Q: The target is the OmpA-like domain of outer membrane protein class 4 from Neisseria meningitidis: YVDETISLSAKTLFGFDKDSLRAEAQDNLKVLAQRLGQTNIQSVRVEGHTDFMGSDKYNQALSERRAYVVANNLVSNGVPVSRISAVGLGESQAQMTQVCEAEVAKLGAKVSKAKKREALIACIEPDRRVDVKIRSIV

The starting binder is a nanobody, numbered sequentially along its chain: EVQLVESGGGLVQPGRSLTLSCAASGFTSGAKEMGWYRQAPGKQRELVAAIIDGKTYYADSVKGRFTISRDNAKNSIYLQMNSLRPEDTALYYCAASYWRPFYEITYWGQGTQVTVSS

Computed backbone of the complex, before any changes:
């Protein structure tokens, strides 16, 4: 079998309300679902992820809703429901926290707290994602 | 379709060395990122070493002991593992990543076992 991970940034997937798909994202997920339909899929696992900001409970719930929304879109576009699962992992796999905090600390005292927070939010962006993990039979 | 084949794992004593190899095949010339990950039982898969745009990156736990290299002509990467420790025991995966306009896609090998034990 072949294992693939497709990583989709939250900013490209979701609108202002954080868990509704943008129209463009719906179109792009349809293309992804069509590609998956051309393979002999054993399993598809949709994982929602957040950065470290916010409470664990809030992040867990958001990541679950995001995974569910993406998984439902893939199912509506032909991915077999029996082979797809969705899970939220909250911030438990956030990888950018320490690196980005160190980079923001380098900005010095002249940079306002508000600008440091903006820089941190931008730096940790890669932790805000949905991963689609696909196992295909060769 | 990208296929990754790892080799070079085995059982070794602490302090010894191993070289892992990973060959990529299929329509895969020019992967943007290639790297090695490892997963010990009951733990999450973690990055060990990567080559991204010609630059190398290492996990802190392996810096100075492991060296990643790439042979672009053979579409292959290698991991030289020196001064192996019992905590390096894991299933080692090769991965290759490609950027697309909407998403990043990562292909994984099936892994090669490295066991460091007396």
């Amino acid at each position: 079998y072949v294992d693939e991970t497709i990583s989709l940034s939250a900013k490209t997937l979701f609108g202002f309300d954080k868990d509704s798909l943008r129209a463009e994202a719906q179109d792009n997920l349809k293309v992804l679902a069509q590609r998956l339909g051309q393979t002999n899929i054993q399993s598809v696992r949709v994982e929602g992820h957040t950065d470290f900001m916010g409470s664990d409970k809030y992040n867990q719930a958001l990541s679950e809703r995001r995974a569910y929304v993406v998984a439902n879109n893939l199912v509506s576009n032909g991915v077999p429901v029996s082979r797809i699962s969705a899970v939220g992992l909250g911030e438990s796999q956030a990888q950018m926290t320490q690196v980005c905090e160190a980079e923001v600390a380098k900005l010095g005292a002249k940079v306002s707290k508000a600008k440091k927070r903006e820089a941190l939010i931008a730096c940790i962006e890669p932790d805000r994602r949905v991963d689609v993990k696909i196992r295909s039979i060769v | 379709e990208v296929q990754l084949v790892e080799s070079g794992g085995g059982l070794v004593q602490p302090g010894r060395s191993l070289t892992l190899s990973c060959a990529a095949s299929g329509f895969t010339s020019g992967a943007k990122e290639m790297g090695w990950y490892r997963q010990a039982p009951g733990k999450q898969r973690e990055l060990v070493a990567a080559i991204i745009d010609g630059k190398t990156y290492y996990a802190d736990s392996v810096k100075g002991r492991f060296t990643i290299s790439r042979d672009n002509a053979k579409n292959s990467i290698y991991l030289q593992m020196n001064s192996l420790r019992p905590e390096d025991t894991a299933l080692y995966y090769c991965a290759a990543s490609y950027w697309r306009p909407f998403y990043e896609i990562t292909y994984w090998g099936q892994g090669t076992q490295v066991t460091v034990s007396s």

All structures and outcomes here are computed predictions, not laboratory measurements.

The first trial pairs F102Y with E104F. Binder F102 rests against target L8, A25, N28 and L29, while binder E104 shares a backbone hydrogen bond with target S7. Is complex formation predicted to be favoured or disfavoured?

A: Strongly disfavoured, so the starting design remains the parent sequence. F104 keeps the backbone bond, but Y102 touches only target N28. The added hydroxyl may suit that largely nonpolar patch poorly, though the two mutations' effects cannot be separated here.

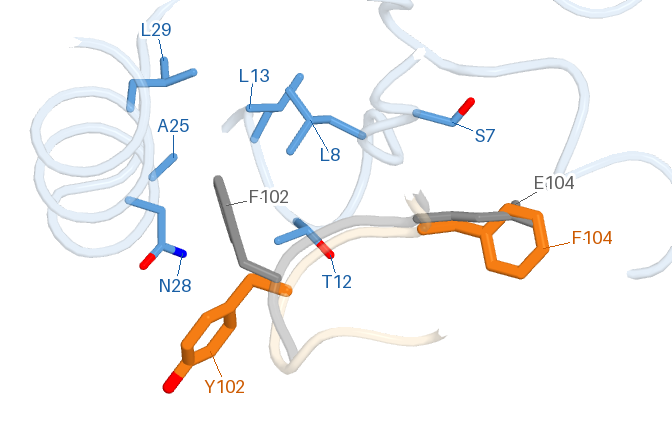
F102Y and E104F near target S7, L8, A25, N28 and L29, with old side chains gray, new ones orange and target residues blue. Only one of the repeated predictions is pictured each time, with dashes for its possible hydrogen bonds; the text goes by what most predictions agree on, which may be fewer bonds.

Q: Binder A31, in CDR1, has no steady contact with the target. Is predicted binding worse or better with A31P?

A: Worse, and the mutation is dropped. P31 makes no lasting contact either. Binder Q44 and D60 gain hydrogen bonds to target S92 and Q98, while binder Q110 loses its bond to the backbone of target Y1. These distant shifts do not clearly explain the result.

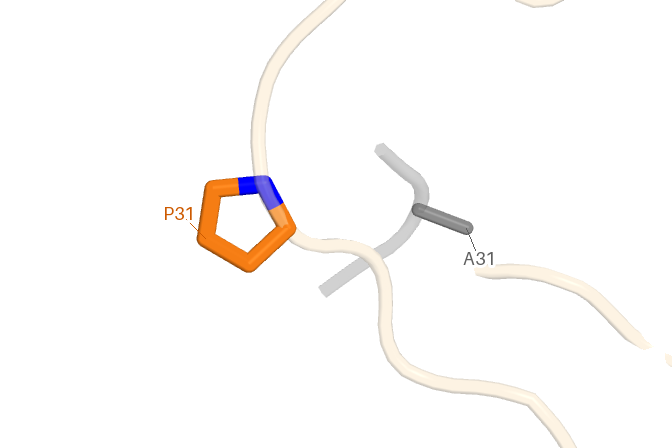
A31P, with the old binder laid onto the new pose and no target residue close enough to draw.

Q: Consider Y103V with E104K. Binder Y103 lies against target I6 and L8, and E104 pairs with the backbone of target S7. Do they raise, lower, or preserve predicted binding?

A: They lower it, so the parent sequence stands. K104 keeps the backbone bond, but V103 reaches only target L8, and binder F102 loses touch with target L8 and N28. Valine may be too short to cover the hydrophobic surface that tyrosine spans.

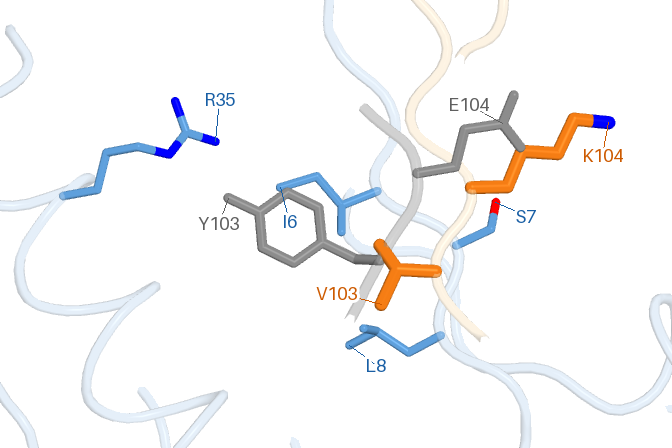
Y103V and E104K beside target I6, S7, L8 and R35.

Q: Is modelled complex formation favoured or disfavoured by E104K alone, at the position that bonds to the backbone of target S7?

A: Slightly favoured, and E104K enters the parent sequence. Lysine keeps the backbone bond and also leans on target S7, while binder Y57 gains contact with target V99. The extra packing may account for the small gain. This also points to Y103V as the harmful mutation in the previous pair.

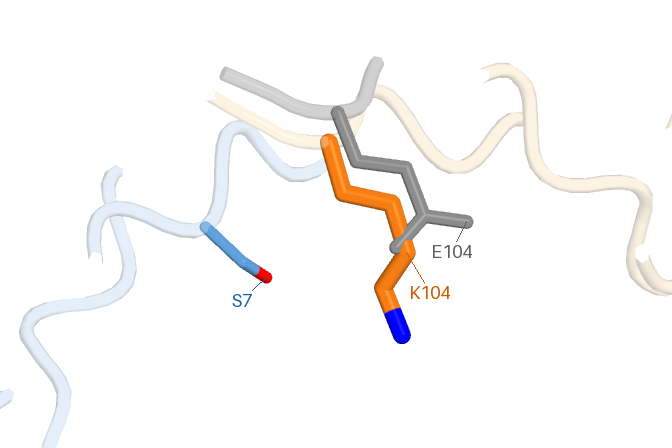
E104K beside target S7.

Q: Binder I105 sits against target I6, while binder A31 has no steady partner. Is predicted binding worse or better with A31P and I105S together?

A: Better, and both are carried forward. S105 trades the contact with target I6 for a hydrogen bond to target E4. Binder Y107 now also bonds to that glutamate and touches target V2, and binder E1 meets target V138, although the packing gained with E104K disappears. P31 still has no partner and was unfavourable alone, so the serine and the polar network around target E4 are the likelier cause.

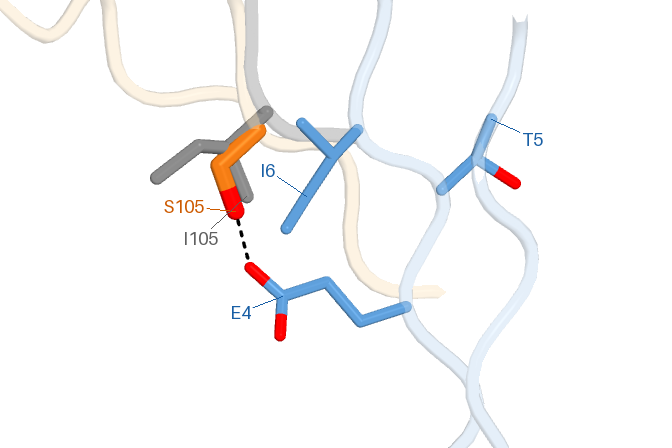
I105S beside target E4, T5 and I6.

Q: Consider T106D. Binder T106 forms a backbone hydrogen bond with target T5. Does the mutation raise, lower, or preserve computed binding?

A: It lowers it sharply and is discarded. The backbone bond survives, but among other shifts, binder W108 loses its hydrogen bond to target T5 and binder Y107 leaves target V2. Aspartate is a poor strand former, and it brings negative charge near target D3 and E4. Either could unsettle the pairing of the two chains.

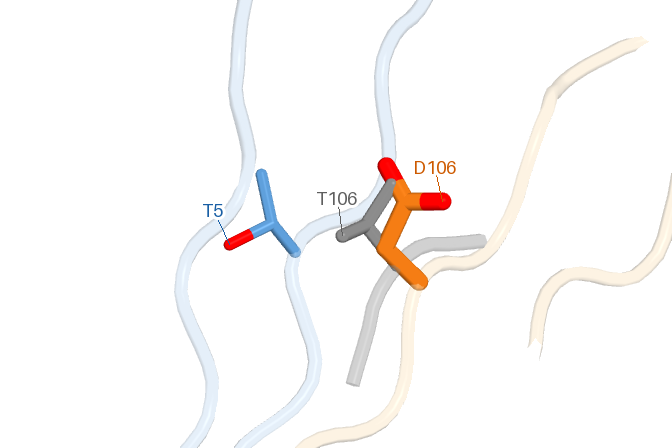
T106D beside target T5.

Q: Is complex formation expected to be favoured or disfavoured by T106K, replacing that same threonine opposite target T5?

A: Neither; formation is essentially unaffected, and T106 stays. Lysine makes the same backbone bond with no contact changes elsewhere. Threonine's side chain therefore seems dispensable, which suggests that the previous loss comes from something aspartate introduces.

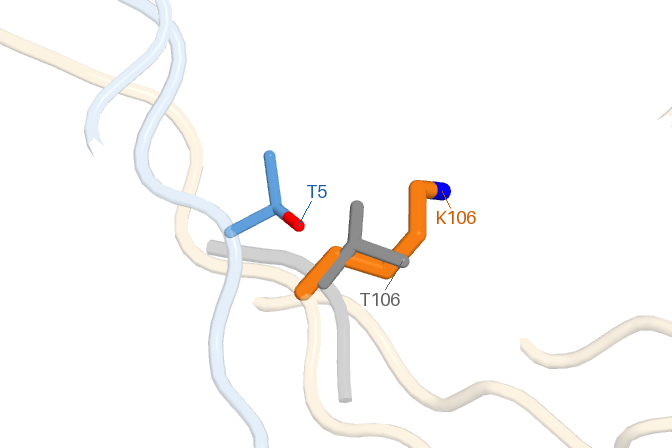
T106K beside target T5.

Q: Binder Y107 contacts target V2 and E4 and hydrogen bonds to the latter. Is predicted binding worse or better with Y107K?

A: Neither; it is about the same, and Y107 is retained. Lysine gives up target V2 but lies along target E4 and forms a salt bridge with it. The charge pairing plausibly compensates for the lost ring contact and hydrogen bond.

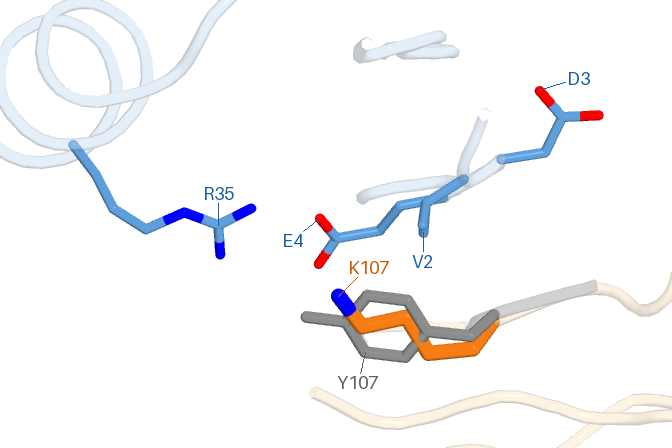
Y107K near target V2, D3, E4 and R35.

Q: Consider R100Y. Binder R100, in CDR3, sits close to target R35, another arginine. Does the mutation raise, lower, or preserve modelled binding?

A: It raises it, and R100Y joins the parent sequence. Y100 makes no steady contact with the target, so the gain probably comes from removing repulsion between two positive charges. A mutation can apparently help without adding any interaction of its own.

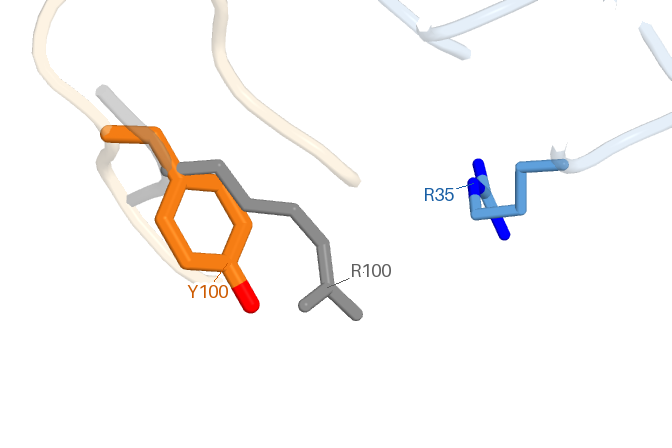
R100Y near target R35.

Q: Binder I52, in CDR2, has no stable target contact, and binder S105 hydrogen bonds to target E4. Is predicted complex formation favoured or disfavoured by I52E with S105I?

A: Disfavoured, and neither is kept. E52 finds no partner. I105 returns to target I6, but the hydrogen bonds to target E4 from binder positions 105 and 107 both vanish. That loss is a plausible cause, although this trial cannot exclude an effect of I52E.

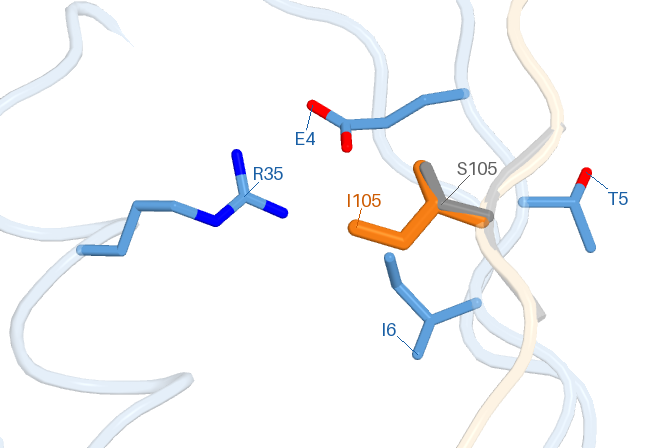
S105I near target E4, T5, I6 and R35.

Q: Binder S29, in CDR1, does not consistently touch the target. Is computed binding worse or better with S29I?

A: Neither; it is essentially unchanged, so S29 stays. Isoleucine does not engage the target either. A hydrogen bond appears between the backbone of binder R45 and target Q95, without evident benefit.

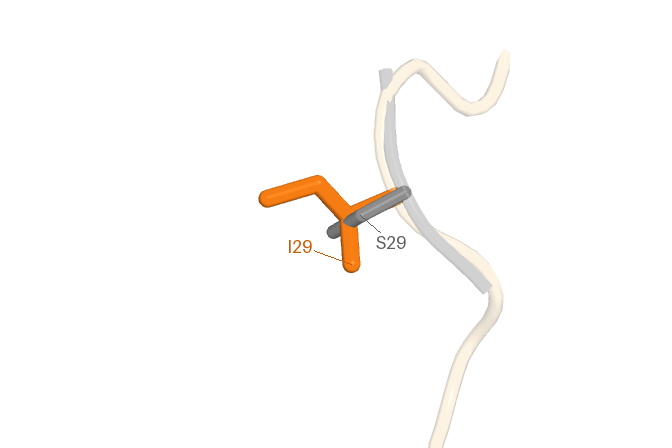
S29I, with no target residue close enough to draw.

Q: Consider K104N. In the current parent sequence, K104 holds target S7 only through the backbone. Does the mutation raise, lower, or preserve predicted binding?

A: It preserves it, and K104 remains. Asparagine makes the same bond, while binder F102 picks up target L13 and L29. A contact made through the main chain can be supplied by many residues, which probably explains the tolerance.

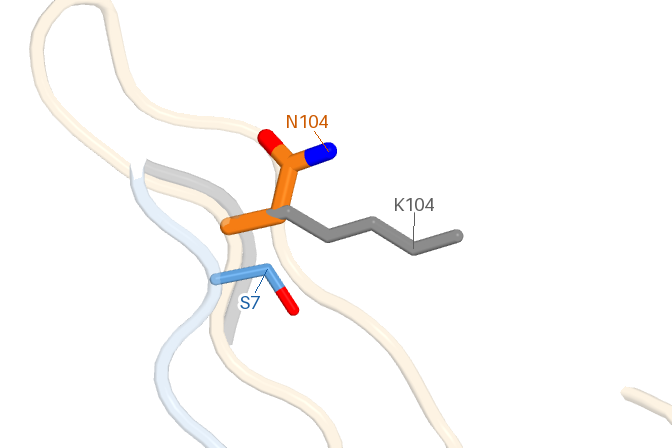
K104N beside target S7.

Q: Is modelled complex formation favoured or disfavoured by S105I on its own, replacing the serine that bonds to target E4?

A: Disfavoured, so serine stays. Isoleucine again settles against target I6, and binder Y107 again loses its hydrogen bond to target E4. With the mutation isolated, the inference is firmer: a small hydroxyl side chain that shares the glutamate with Y107 seems worth more here than hydrophobic packing.

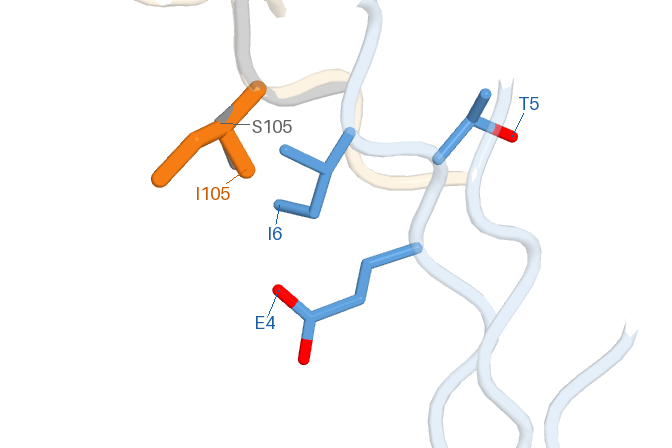
S105I beside target E4, T5 and I6.

Q: Binder W99 has no regular contact with the target, while S105 has its bond to target E4. Is predicted binding worse or better with W99F and S105K?

A: Much worse, and both are dropped. K105 touches target E4 and I6 and forms a salt bridge with the glutamate, but it also approaches the positive charge of target R35, and binder Y107 loses its bond to target E4. Those costs may outweigh the salt bridge. F99 makes no steady contact, yet it could alter the loop's shape, so lysine cannot take all the blame.

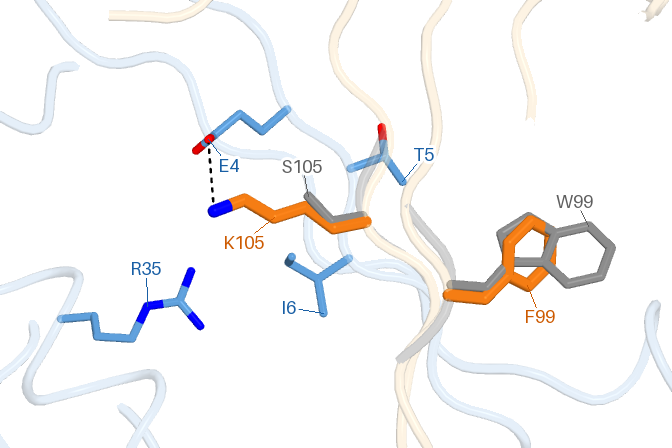
S105K and W99F, shown with target E4, T5, I6 and R35.

Q: Consider F102Y alone. In this parent sequence, F102 nestles against the target's helical residues T12, E24 and N28. Does the mutation raise, lower, or preserve expected binding?

A: It lowers it slightly, and F102 is kept. Tyrosine holds the same neighbours and adds a hydrogen bond to target E24. Elsewhere, binder Q44 gains a bond to target Q95 and binder Y107 loses its bond to target E4. The hydroxyl's new bond may not repay the cost of shedding water.

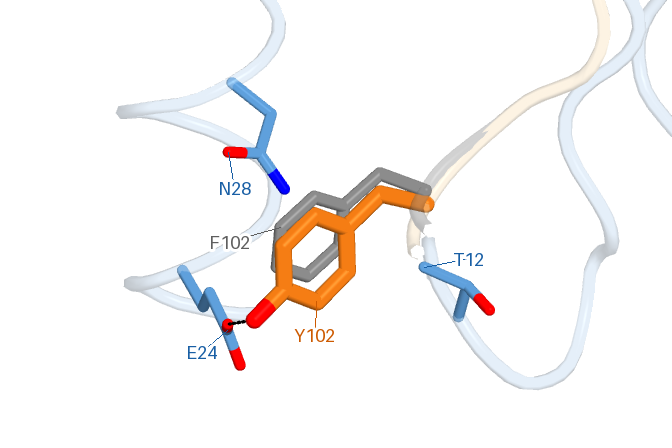
F102Y beside target T12, E24 and N28.

Q: Is predicted complex formation favoured or disfavoured by F102L, at that same site against target T12, E24 and N28?

A: Disfavoured, leaving the parent sequence as it is. Leucine touches the same residues, so the contacts alone do not explain the drop. A broad, flat aromatic ring may fill the site better, which would fit tyrosine costing less than leucine.

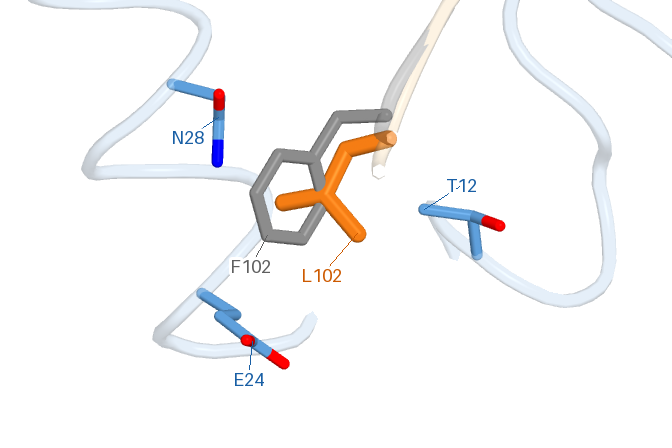
F102L beside target T12, E24 and N28.

Q: Binder Y107 lies across target V2 and E4, with a hydrogen bond to the glutamate. Is computed binding worse or better with Y107N?

A: Worse, so Y107 stays. Asparagine only grazes target D3 and E4, and binder E1 loses contact with target V138. Since lysine is tolerated here, the position seems to need a side chain long enough to lie along target E4 and bond with it.

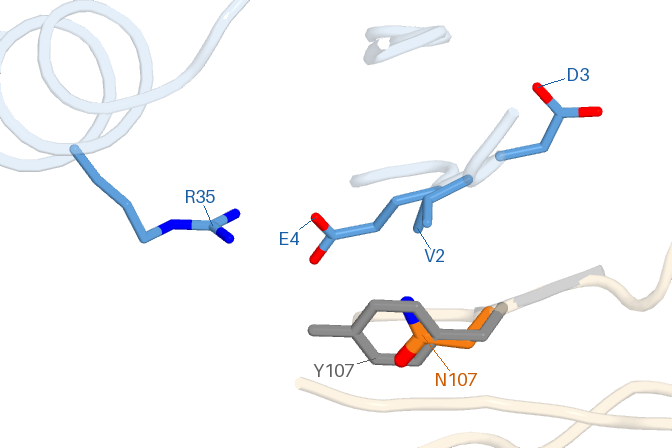
Y107N near target V2, D3, E4 and R35.

Q: Which design comes out best overall?

A: The one carrying A31P, R100Y, E104K and I105S: EVQLVESGGGLVQPGRSLTLSCAASGFTSGPKEMGWYRQAPGKQRELVAAIIDGKTYYADSVKGRFTISRDNAKNSIYLQMNSLRPEDTALYYCAASYWYPFYKSTYWGQGTQVTVSS

It is predicted to bind far better than the starting design, and its interface is modelled with confidence.

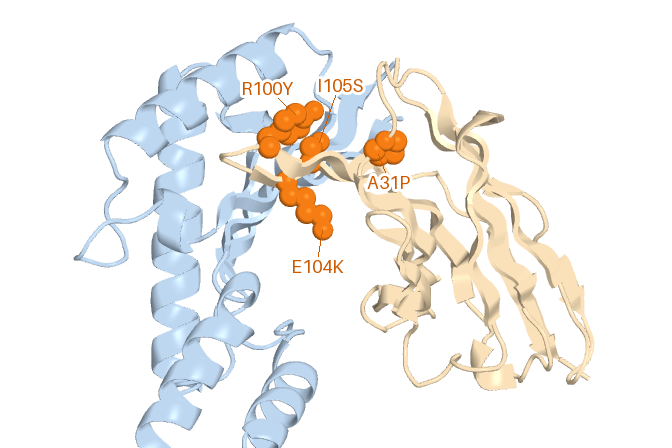
The whole final complex, with the target pale blue, the binder pale orange and side chains that differ from the start as orange spheres.

Q: What does this target want from a binder?

A: The predictions favour a CDR3 and adjoining framework that run alongside the target's N-terminal strand, with binder positions 104, 106 and 108 making backbone bonds to target S7, T5 and D3. Position 104 accepts lysine or asparagine, and 106 threonine or lysine. Binder W108 also covers target D3 and E4, though no trial varies it.

Among the side chains, they favour phenylalanine at 102 against the target's helices and tyrosine at 103 over target I6 and L8. Around target E4, they prefer a small hydrogen-bonding serine at 105 and a long partner, tyrosine or lysine, at 107.

They disfavour shrinking binder positions 102, 103 or 107, isoleucine at 105 and especially aspartate at 106. Positive charge close to target R35 also looks worth avoiding, at binder position 100 and possibly at 105.